# A nanobody against a MarR family regulator

An arginine on one of the target's helices offers a binder two things: a charged tip for hydrogen bonds and a long stem to pack against. The target is a MarR family DNA-binding transcriptional regulator from Paraoerskovia marina.

Target sequence: MTTETTDAVGPHGGRTVDLLRALDEFARTQRDIGNRMAADLGLQRSTLTVLRILEREGSLPLGDLAAALRVDLSVASRHVNALVERGYVDREVCATDRRVRLLTLTGTGHATVRRISEVGAEIVAATFTSWTDTEIDDAVAVVTRVTEALQNA

Starting nanobody: QVQLVESGGGLVQAGGSLRLSCAASGSILSDSTMGWYRQAPGKQRELVAVITPRGRTDYADSVEGRSTISSDNAKNTVYLQLSSLKPEDTAVYYCNAFSWRGLLGLVATNYWGQGTQVTVSS

Here is the predicted structure of the unmutated complex.
Amino acid sequence: MTTETTDAVGPHGGRTVDLLRALDEFARTQRDIGNRMAADLGLQRSTLTVLRILEREGSLPLGDLAAALRVDLSVASRHVNALVERGYVDREVCATDRRVRLLTLTGTGHATVRRISEVGAEIVAATFTSWTDTEIDDAVAVVTRVTEALQNA
Amino acid sequence: QVQLVESGGGLVQAGGSLRLSCAASGSILSDSTMGWYRQAPGKQRELVAVITPRGRTDYADSVEGRSTISSDNAKNTVYLQLSSLKPEDTAVYYCNAFSWRGLLGLVATNYWGQGTQVTVSS
Repeated sequence: MTTETTDAVGPHGGRTVDLLRALDEFARTQRDIGNRMAADLGLQRSTLTVLRILEREGSLPLGDLAAALRVDLSVASRHVNALVERGYVDREVCATDRRVRLLTLTGTGHATVRRISEVGAEIVAATFTSWTDTEIDDAVAVVTRVTEALQNA
Repeated sequence: QVQLVESGGGLVQAGGSLRLSCAASGSILSDSTMGWYRQAPGKQRELVAVITPRGRTDYADSVEGRSTISSDNAKNTVYLQLSSLKPEDTAVYYCNAFSWRGLLGLVATNYWGQGTQVTVSS
């Protein structure tokens, strides 16, 4: 006859739960940083995602952009309008098919994307100023192992 | 660490041509947008040209029709050919390598060279 026990957690007790909570907090923190960077530019985070897609792809029709964002055309168009108004994106009519509108980054758009990255790097550098190289290396190792474990799950 | 080293700058007469080179210390051309930017004294850094990993190119209006960006992946080198140079093209020209790395845009590689001076005399 077994004694009633309320041990519902695995072989590590609550430590696995603590790890999952830490990972959730990390993910939320990454999102908050992205929101703050977009806000510094007067943009929504989803609009910043448009800049990222166009930087990677070079140019895209609006329909392809809407598909990549997983939104309808009207939502994608609003994000694009905000970027066009700011001078970060141009609409171009395809020379061989006037029904096609291509979205591309302007020179200011390319420069803005790099500025966003520079601001992000400054935040990271300031955040870890008091860390030693060993502390950074240890953090990289642990995060890498956690990532690999979760990928194999 | 990736290092970018520009070369090919110098003094040139208006109407002349120059070819700038940017040598990368690692194999980054296949996954980075490479670019050339310039900064004149007292002005903000501005785009000149970019080339994506897929080979798409974009140019600033100020150099439209007078510049060509190209890459040689075997040499890890990006080139900028400038022609019909004007005194307004006088600036320090910087090579850039850029790639988004993170899911939410938190992480990017964004490397800059130290620059090469281009001076166009009238």

That arginine is the target's Arg114, and the binder's Tyr37, Asn96, Phe98, Asn110 and Trp112 all meet it. Numbering runs sequentially along each chain, with no antibody scheme. Every structure and outcome here is computed rather than measured, so any effect on binding is a model's plausible guess. Each trial changes the binder and is compared with the incumbent, the best design so far.

## CDR3 and its neighbours

What happens with Phe98→Lys, Leu103→Tyr and Leu104→Tyr? Phe98 rests on the target's Glu55, Val113, Arg114 and Ser117, Leu104 meets its Gln30 and Arg31, and Leu103 has no steady partner. The variant is far inferior by the score and finds no reliable pose. Lysine may suit the spot beside Arg114 poorly, though the tyrosines could share the blame.

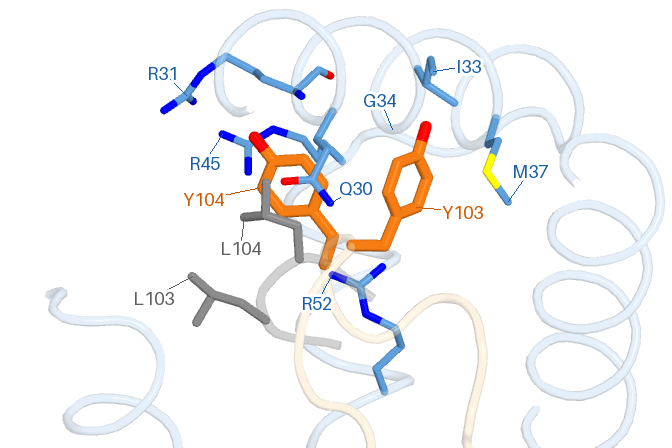
Leu103→Tyr and Leu104→Tyr near the target's Gln30, Arg31 and Arg52, with old side chains gray, new ones orange and target residues blue. Here and below, any dashes link polar atoms that lie close in one sampled model; a bond that most other predictions lack is treated as absent in the text.

Are Arg56→Lys and Asn110→Leu tolerated? The binder's Arg56, in CDR2, hydrogen-bonds to the target's Ser59, and Asn110 to the backbone of Arg114. By the score the pair is far inferior, and its placement is uncertain. Leucine's side chain cannot hydrogen-bond and lysine has less reach than arginine, so either might matter.

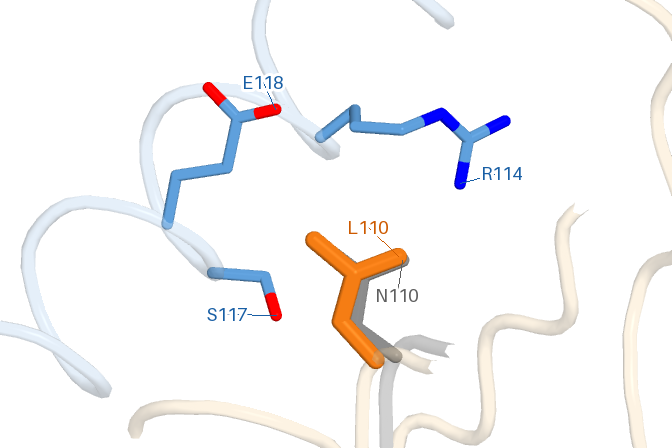
Asn110→Leu beside the target's Arg114, Ser117 and Glu118.

How do Trp100→Phe and Gly105→Leu fare? Trp100 lies against the target's Arg52 and Val113, while Gly105 only grazes Arg52. The result is about level with the incumbent, which stays. Phe100 keeps both partners and adds Glu55, and Leu105 reaches the target's Leu48 and Ile116. The binder's Leu104 lets go of Arg31, and gains and losses may cancel.

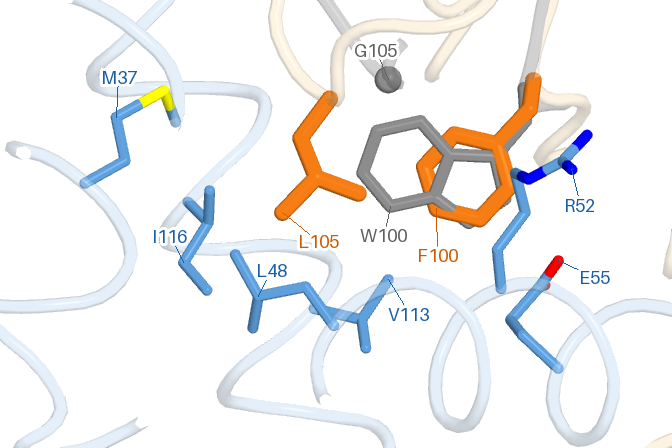
Trp100→Phe and Gly105→Leu among the target's Leu48, Arg52, Val113 and Ile116.

What about Phe98→Leu with Trp100→Tyr? Both original rings cover the target's Val113. This design proves far inferior by the score, with no dependable pose. Shrinking two neighbours together may leave that hydrophobic patch poorly covered.

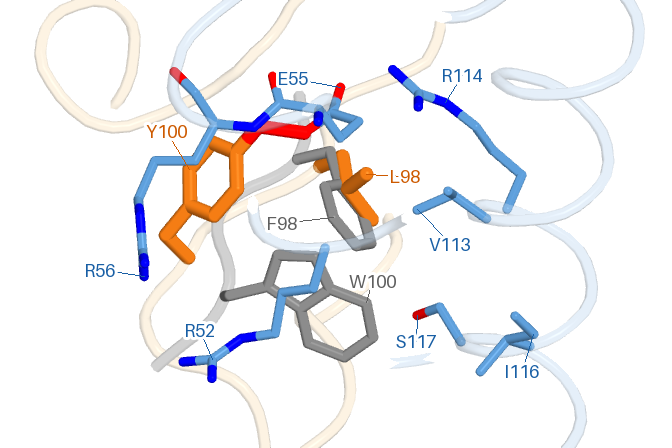
Phe98→Leu and Trp100→Tyr around the target's Arg52, Val113 and Arg114.

What if Gly105→Leu comes with Leu106→Phe? The glycine has almost no contact, and Leu106 sits on the target's Gln30 and Ile33. The pair is superior by the score and becomes the incumbent. Leu105 now nestles against the target's Ile33 and Met37, Phe106 only brushes Ile116 and Ser117, and Leu104 loses Arg31. Added hydrophobic burial is a plausible reason, but since Leu105 also appeared in a level trial, its value may depend on its neighbours.

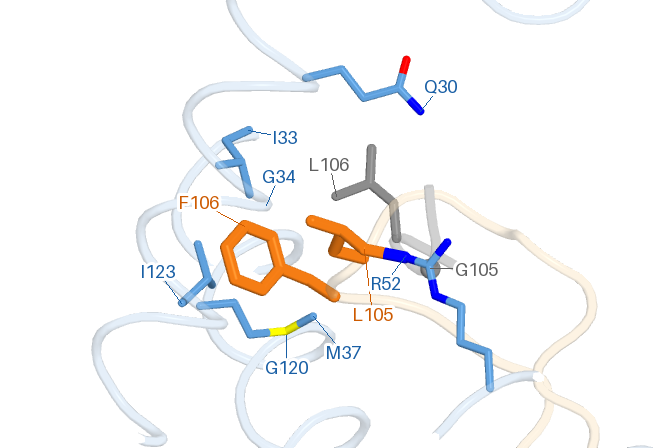
Gly105→Leu and Leu106→Phe near the target's Gln30, Ile33 and Met37, with the old binder laid onto the new pose.

## Polar contacts across the binding face

Can the interface take Thr33→Phe, Val50→Thr and Asn110→Gln? Thr33, in CDR1, hydrogen-bonds to the target's Glu55, Val50 leans on its His110, and the binder's Asn110 now just skims Arg114, Ser117 and Glu118. The outcome is far inferior by the score, without a settled pose. Losing the threonine's hydroxyl is one possible cause among three changes.

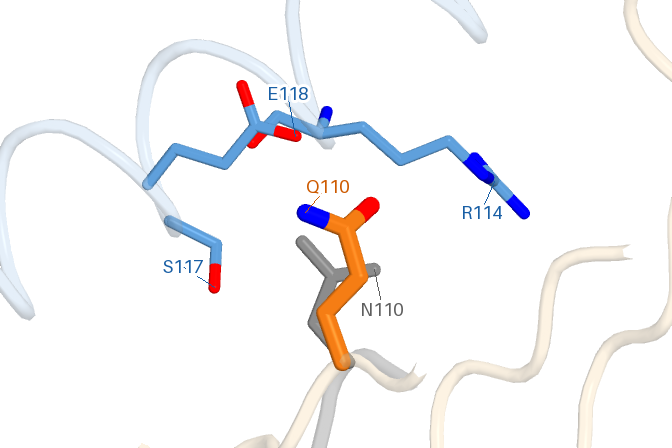
Asn110→Gln by the target's Arg114, Ser117 and Glu118, with the variant laid onto the earlier pose.

Where do Asn96→Trp, Val107→Ile and Ala108→Ser lead? Asn96 hydrogen-bonds to the target's Arg114, while the other two lightly touch its Val124 and Ser117, respectively. The score rates the variant far inferior, and no convincing pose emerges. A bulky indole may crowd the arginine that the small amide held.

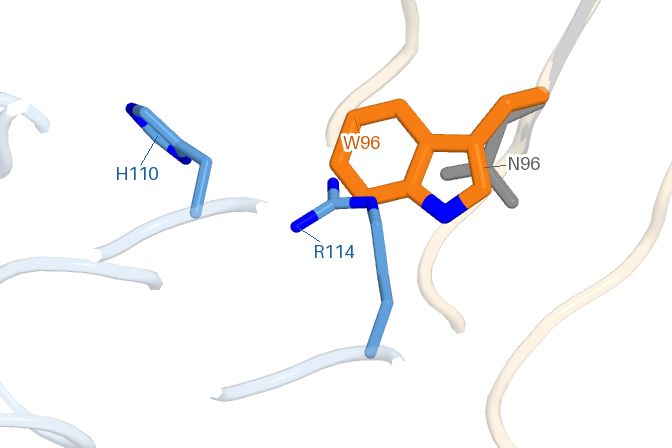
Asn96→Trp near the target's His110 and Arg114, with the variant laid onto the earlier pose.

What comes of Thr52→His and Asp58→His in CDR2, together with Leu105→Asn? The first two hardly reach the target, whereas Leu105 covers its Ile33 and Met37. The score is essentially unchanged, and the incumbent remains. His52 bonds to the backbone of the target's Glu55, and His58 to that of its Gly107 while packing on its Thr106 and His110. Asn105 merely grazes Gln30, so gains in CDR2 may offset lost hydrophobic contact.

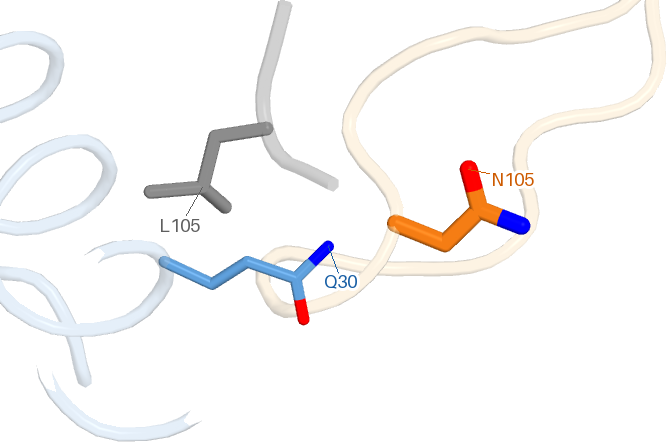
Leu105→Asn near the target's Gln30, with the old binder laid onto the new pose.

## CDR3 along the helices

How does the loop respond to Phe98→Lys, Leu105→Arg and Val107→Gln? The old side chains lie at the target's Val113, at its Ile33 and Met37, and loosely at its Val124. The combination is far inferior by the score and cannot be placed with confidence. Charged and polar groups are probably costly to bury on such greasy surfaces.

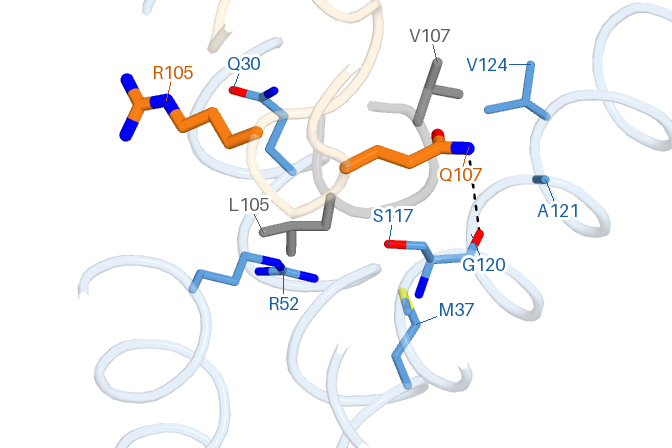
Leu105→Arg and Val107→Gln near the target's Met37, Arg52 and Val124.

What if the changes stay hydrophobic, as in Phe98→Val and Phe106→Ile? Phe98 spans the target's Val113 and Arg114, and Phe106 has only slight contact with Ile116 and Ser117. This variant is far inferior by the score, its pose unresolved. Short, branched side chains may not replace a ring's broad face.

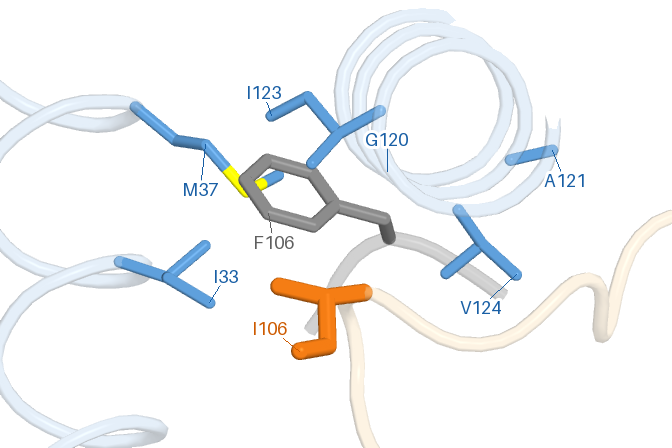
Phe106→Ile near the target's Ile33, Met37 and Val124.

## CDR2 and CDR3 around the target's Glu55 to Glu57

What do Arg54→Lys, Phe98→Met and Ser99→His do? Arg54 forms a salt bridge with the target's Glu57, Phe98 holds its usual patch, and Ser99 has no regular partner. By the score they are far inferior, again without a trustworthy pose. Lysine keeps the charge, so suspicion falls more on the lost ring, though nothing isolates it.

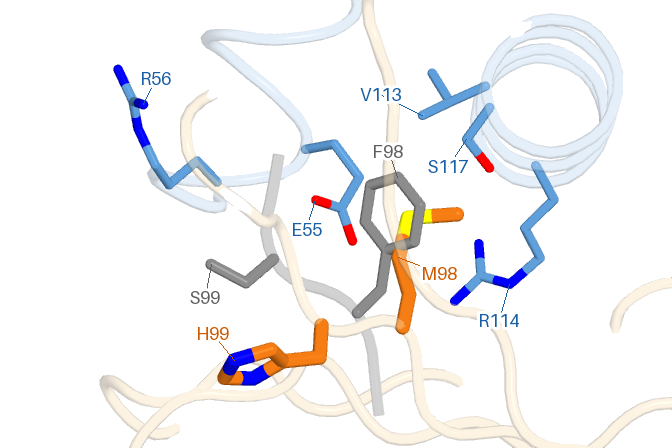
Phe98→Met and Ser99→His near the target's Glu55, Val113 and Arg114.

And Arg54→Tyr, Arg101→Ile and Leu103→Val? Arg54 pairs with the target's Glu57, Arg101 has no lasting contact, and Leu103 skims Arg52. This design is superior by the score and takes over as incumbent. Tyr54 packs against the target's Arg56, which also gains a salt bridge and a hydrogen bond with the binder's Asp31. Val103 settles on Arg52, the binder's Leu105 adds Gln30, and Ile101 stays free. Shedding two positive charges may suit this arginine-rich site.

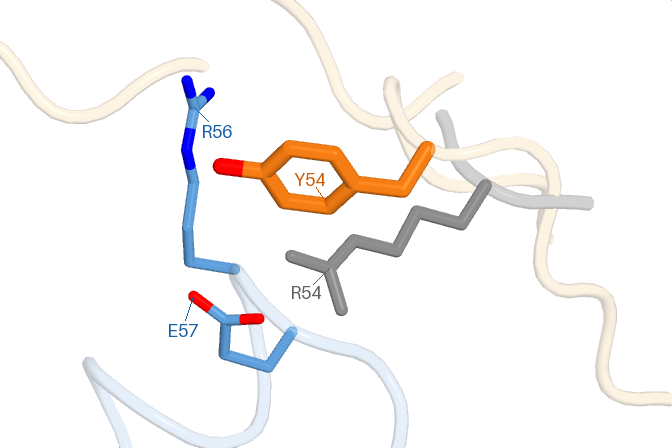
Arg54→Tyr beside the target's Arg56 and Glu57.

What follows from Phe98→Arg, Trp100→Phe and Val103→Phe? Phe98 still lies on the target's Val113 and Arg114, Val103 meets Arg52, and Trp100 now adds hydrogen bonds with Glu55 and the Arg52 backbone to its packing. The score comes out about even, leaving the incumbent in place. The pose shifts, however: Arg98 has no steady partner, Phe100 keeps only Arg52, and Phe103 turns to Gln30. The binder's Thr33 and Tyr37 lose their hydrogen bonds, while its Thr52 and Tyr54 gain bonds to Glu57. A different fit apparently compensates.

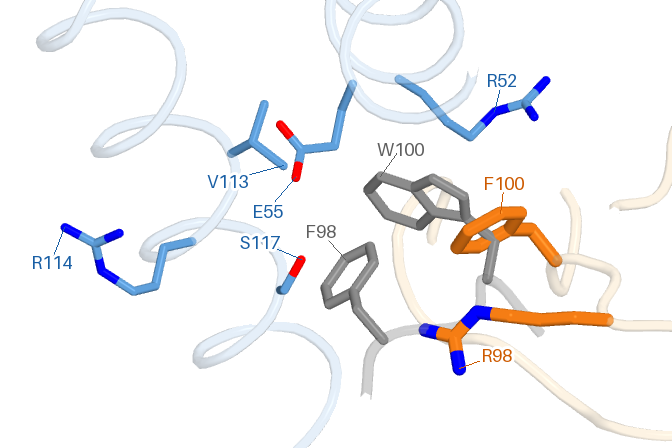
Phe98→Arg and Trp100→Phe near the target's Arg52, Glu55, Val113 and Arg114.

## The edges of the interface

How do Pro53→Val, Val107→Pro and Asn110→Ser turn out? Pro53 brushes the target's Arg56, Val107 rests on its Gly120, and Asn110 remains marginal. The trio is far inferior by the score, with no firm pose. These modest contacts explain little, though proline may distort CDR3.

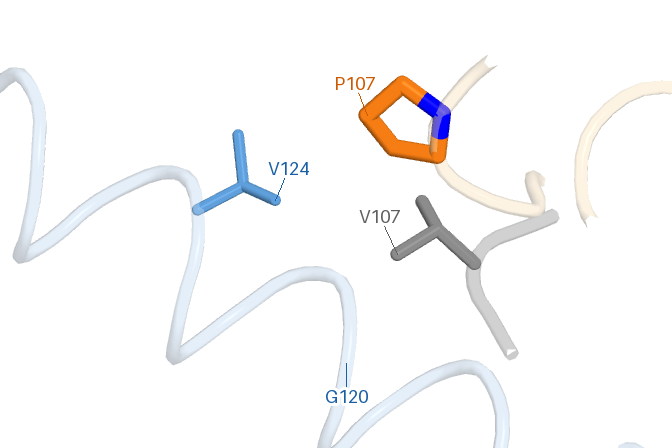
Val107→Pro by the target's Gly120 and Val124, with the variant laid onto the earlier pose.

What about Leu29→Val, Pro53→Ile and Asp58→Asn? Leu29 has no steady contact, Pro53 grazes the target's Arg56, and Asp58 barely reaches the target's Leu105. The variant is superior by the score and replaces the incumbent. Asn58 hydrogen-bonds to the target's His110, while Val29 and Ile53 find no consistent partner, and the binder's Asp31 loses its bonds to Arg56. The new hydrogen bond may help, but the three changes are not tested apart.

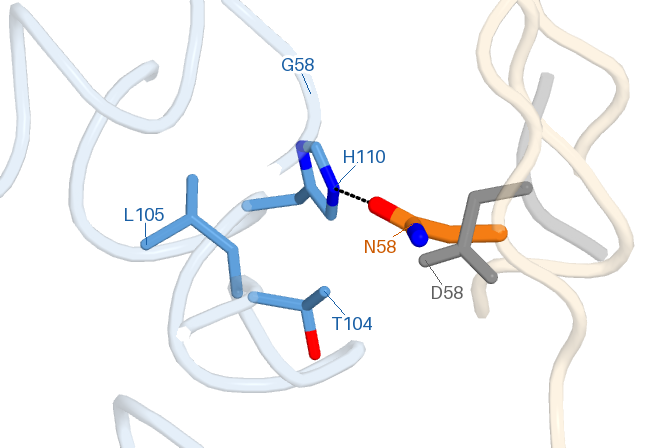
Asp58→Asn near the target's Thr104, Leu105 and His110.

## What the target wants

This incumbent is the best design overall, far superior to the start by the score, with a moderately confident predicted interface. It carries Leu29→Val, Pro53→Ile, Arg54→Tyr, Asp58→Asn, Arg101→Ile, Leu103→Val, Gly105→Leu and Leu106→Phe.

Final nanobody: QVQLVESGGGLVQAGGSLRLSCAASGSIVSDSTMGWYRQAPGKQRELVAVITIYGRTNYADSVEGRSTISSDNAKNTVYLQLSSLKPEDTAVYYCNAFSWIGVLLFVATNYWGQGTQVTVSS

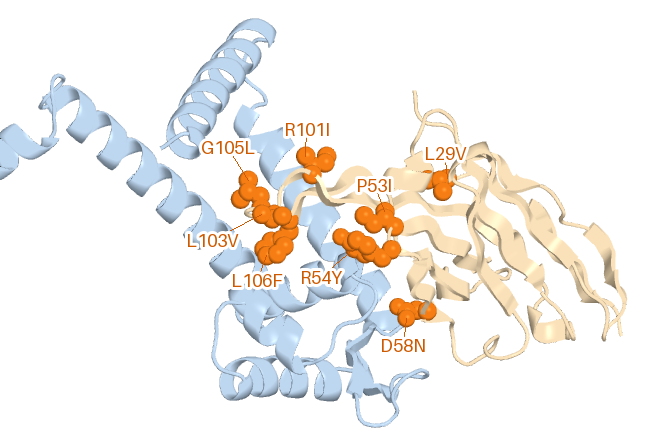
The whole final complex, with the target pale blue, the binder pale orange and side chains that differ from the start as orange spheres.

The predictions favor aromatic rings at binder positions 98 and 100, covering the target's Val113 and the neighbouring arginines. They favor hydrophobic side chains from 103 to 107, including leucine on the target's Ile33 and Phe106, which ends up among its Met37, Leu48, Thr49, Arg52 and Ile116.

Around this core they favor hydrogen-bonding partners: the binder's Tyr37 and Asn96 for the target's Arg114, Thr33 and Trp100 for Glu55, and Asn58 for His110. At the target's Glu57, the binder's Arg56 supplies the salt bridge while Tyr54 packs alongside.

The predictions argue against replacing Phe98, which gives a level result only once, in a shifted pose. Bulk at binder position 96, charge at 105 and substitutions at 107 or 110 also appear only in far inferior designs. Because every change comes with others, these cautions are inferences from combinations.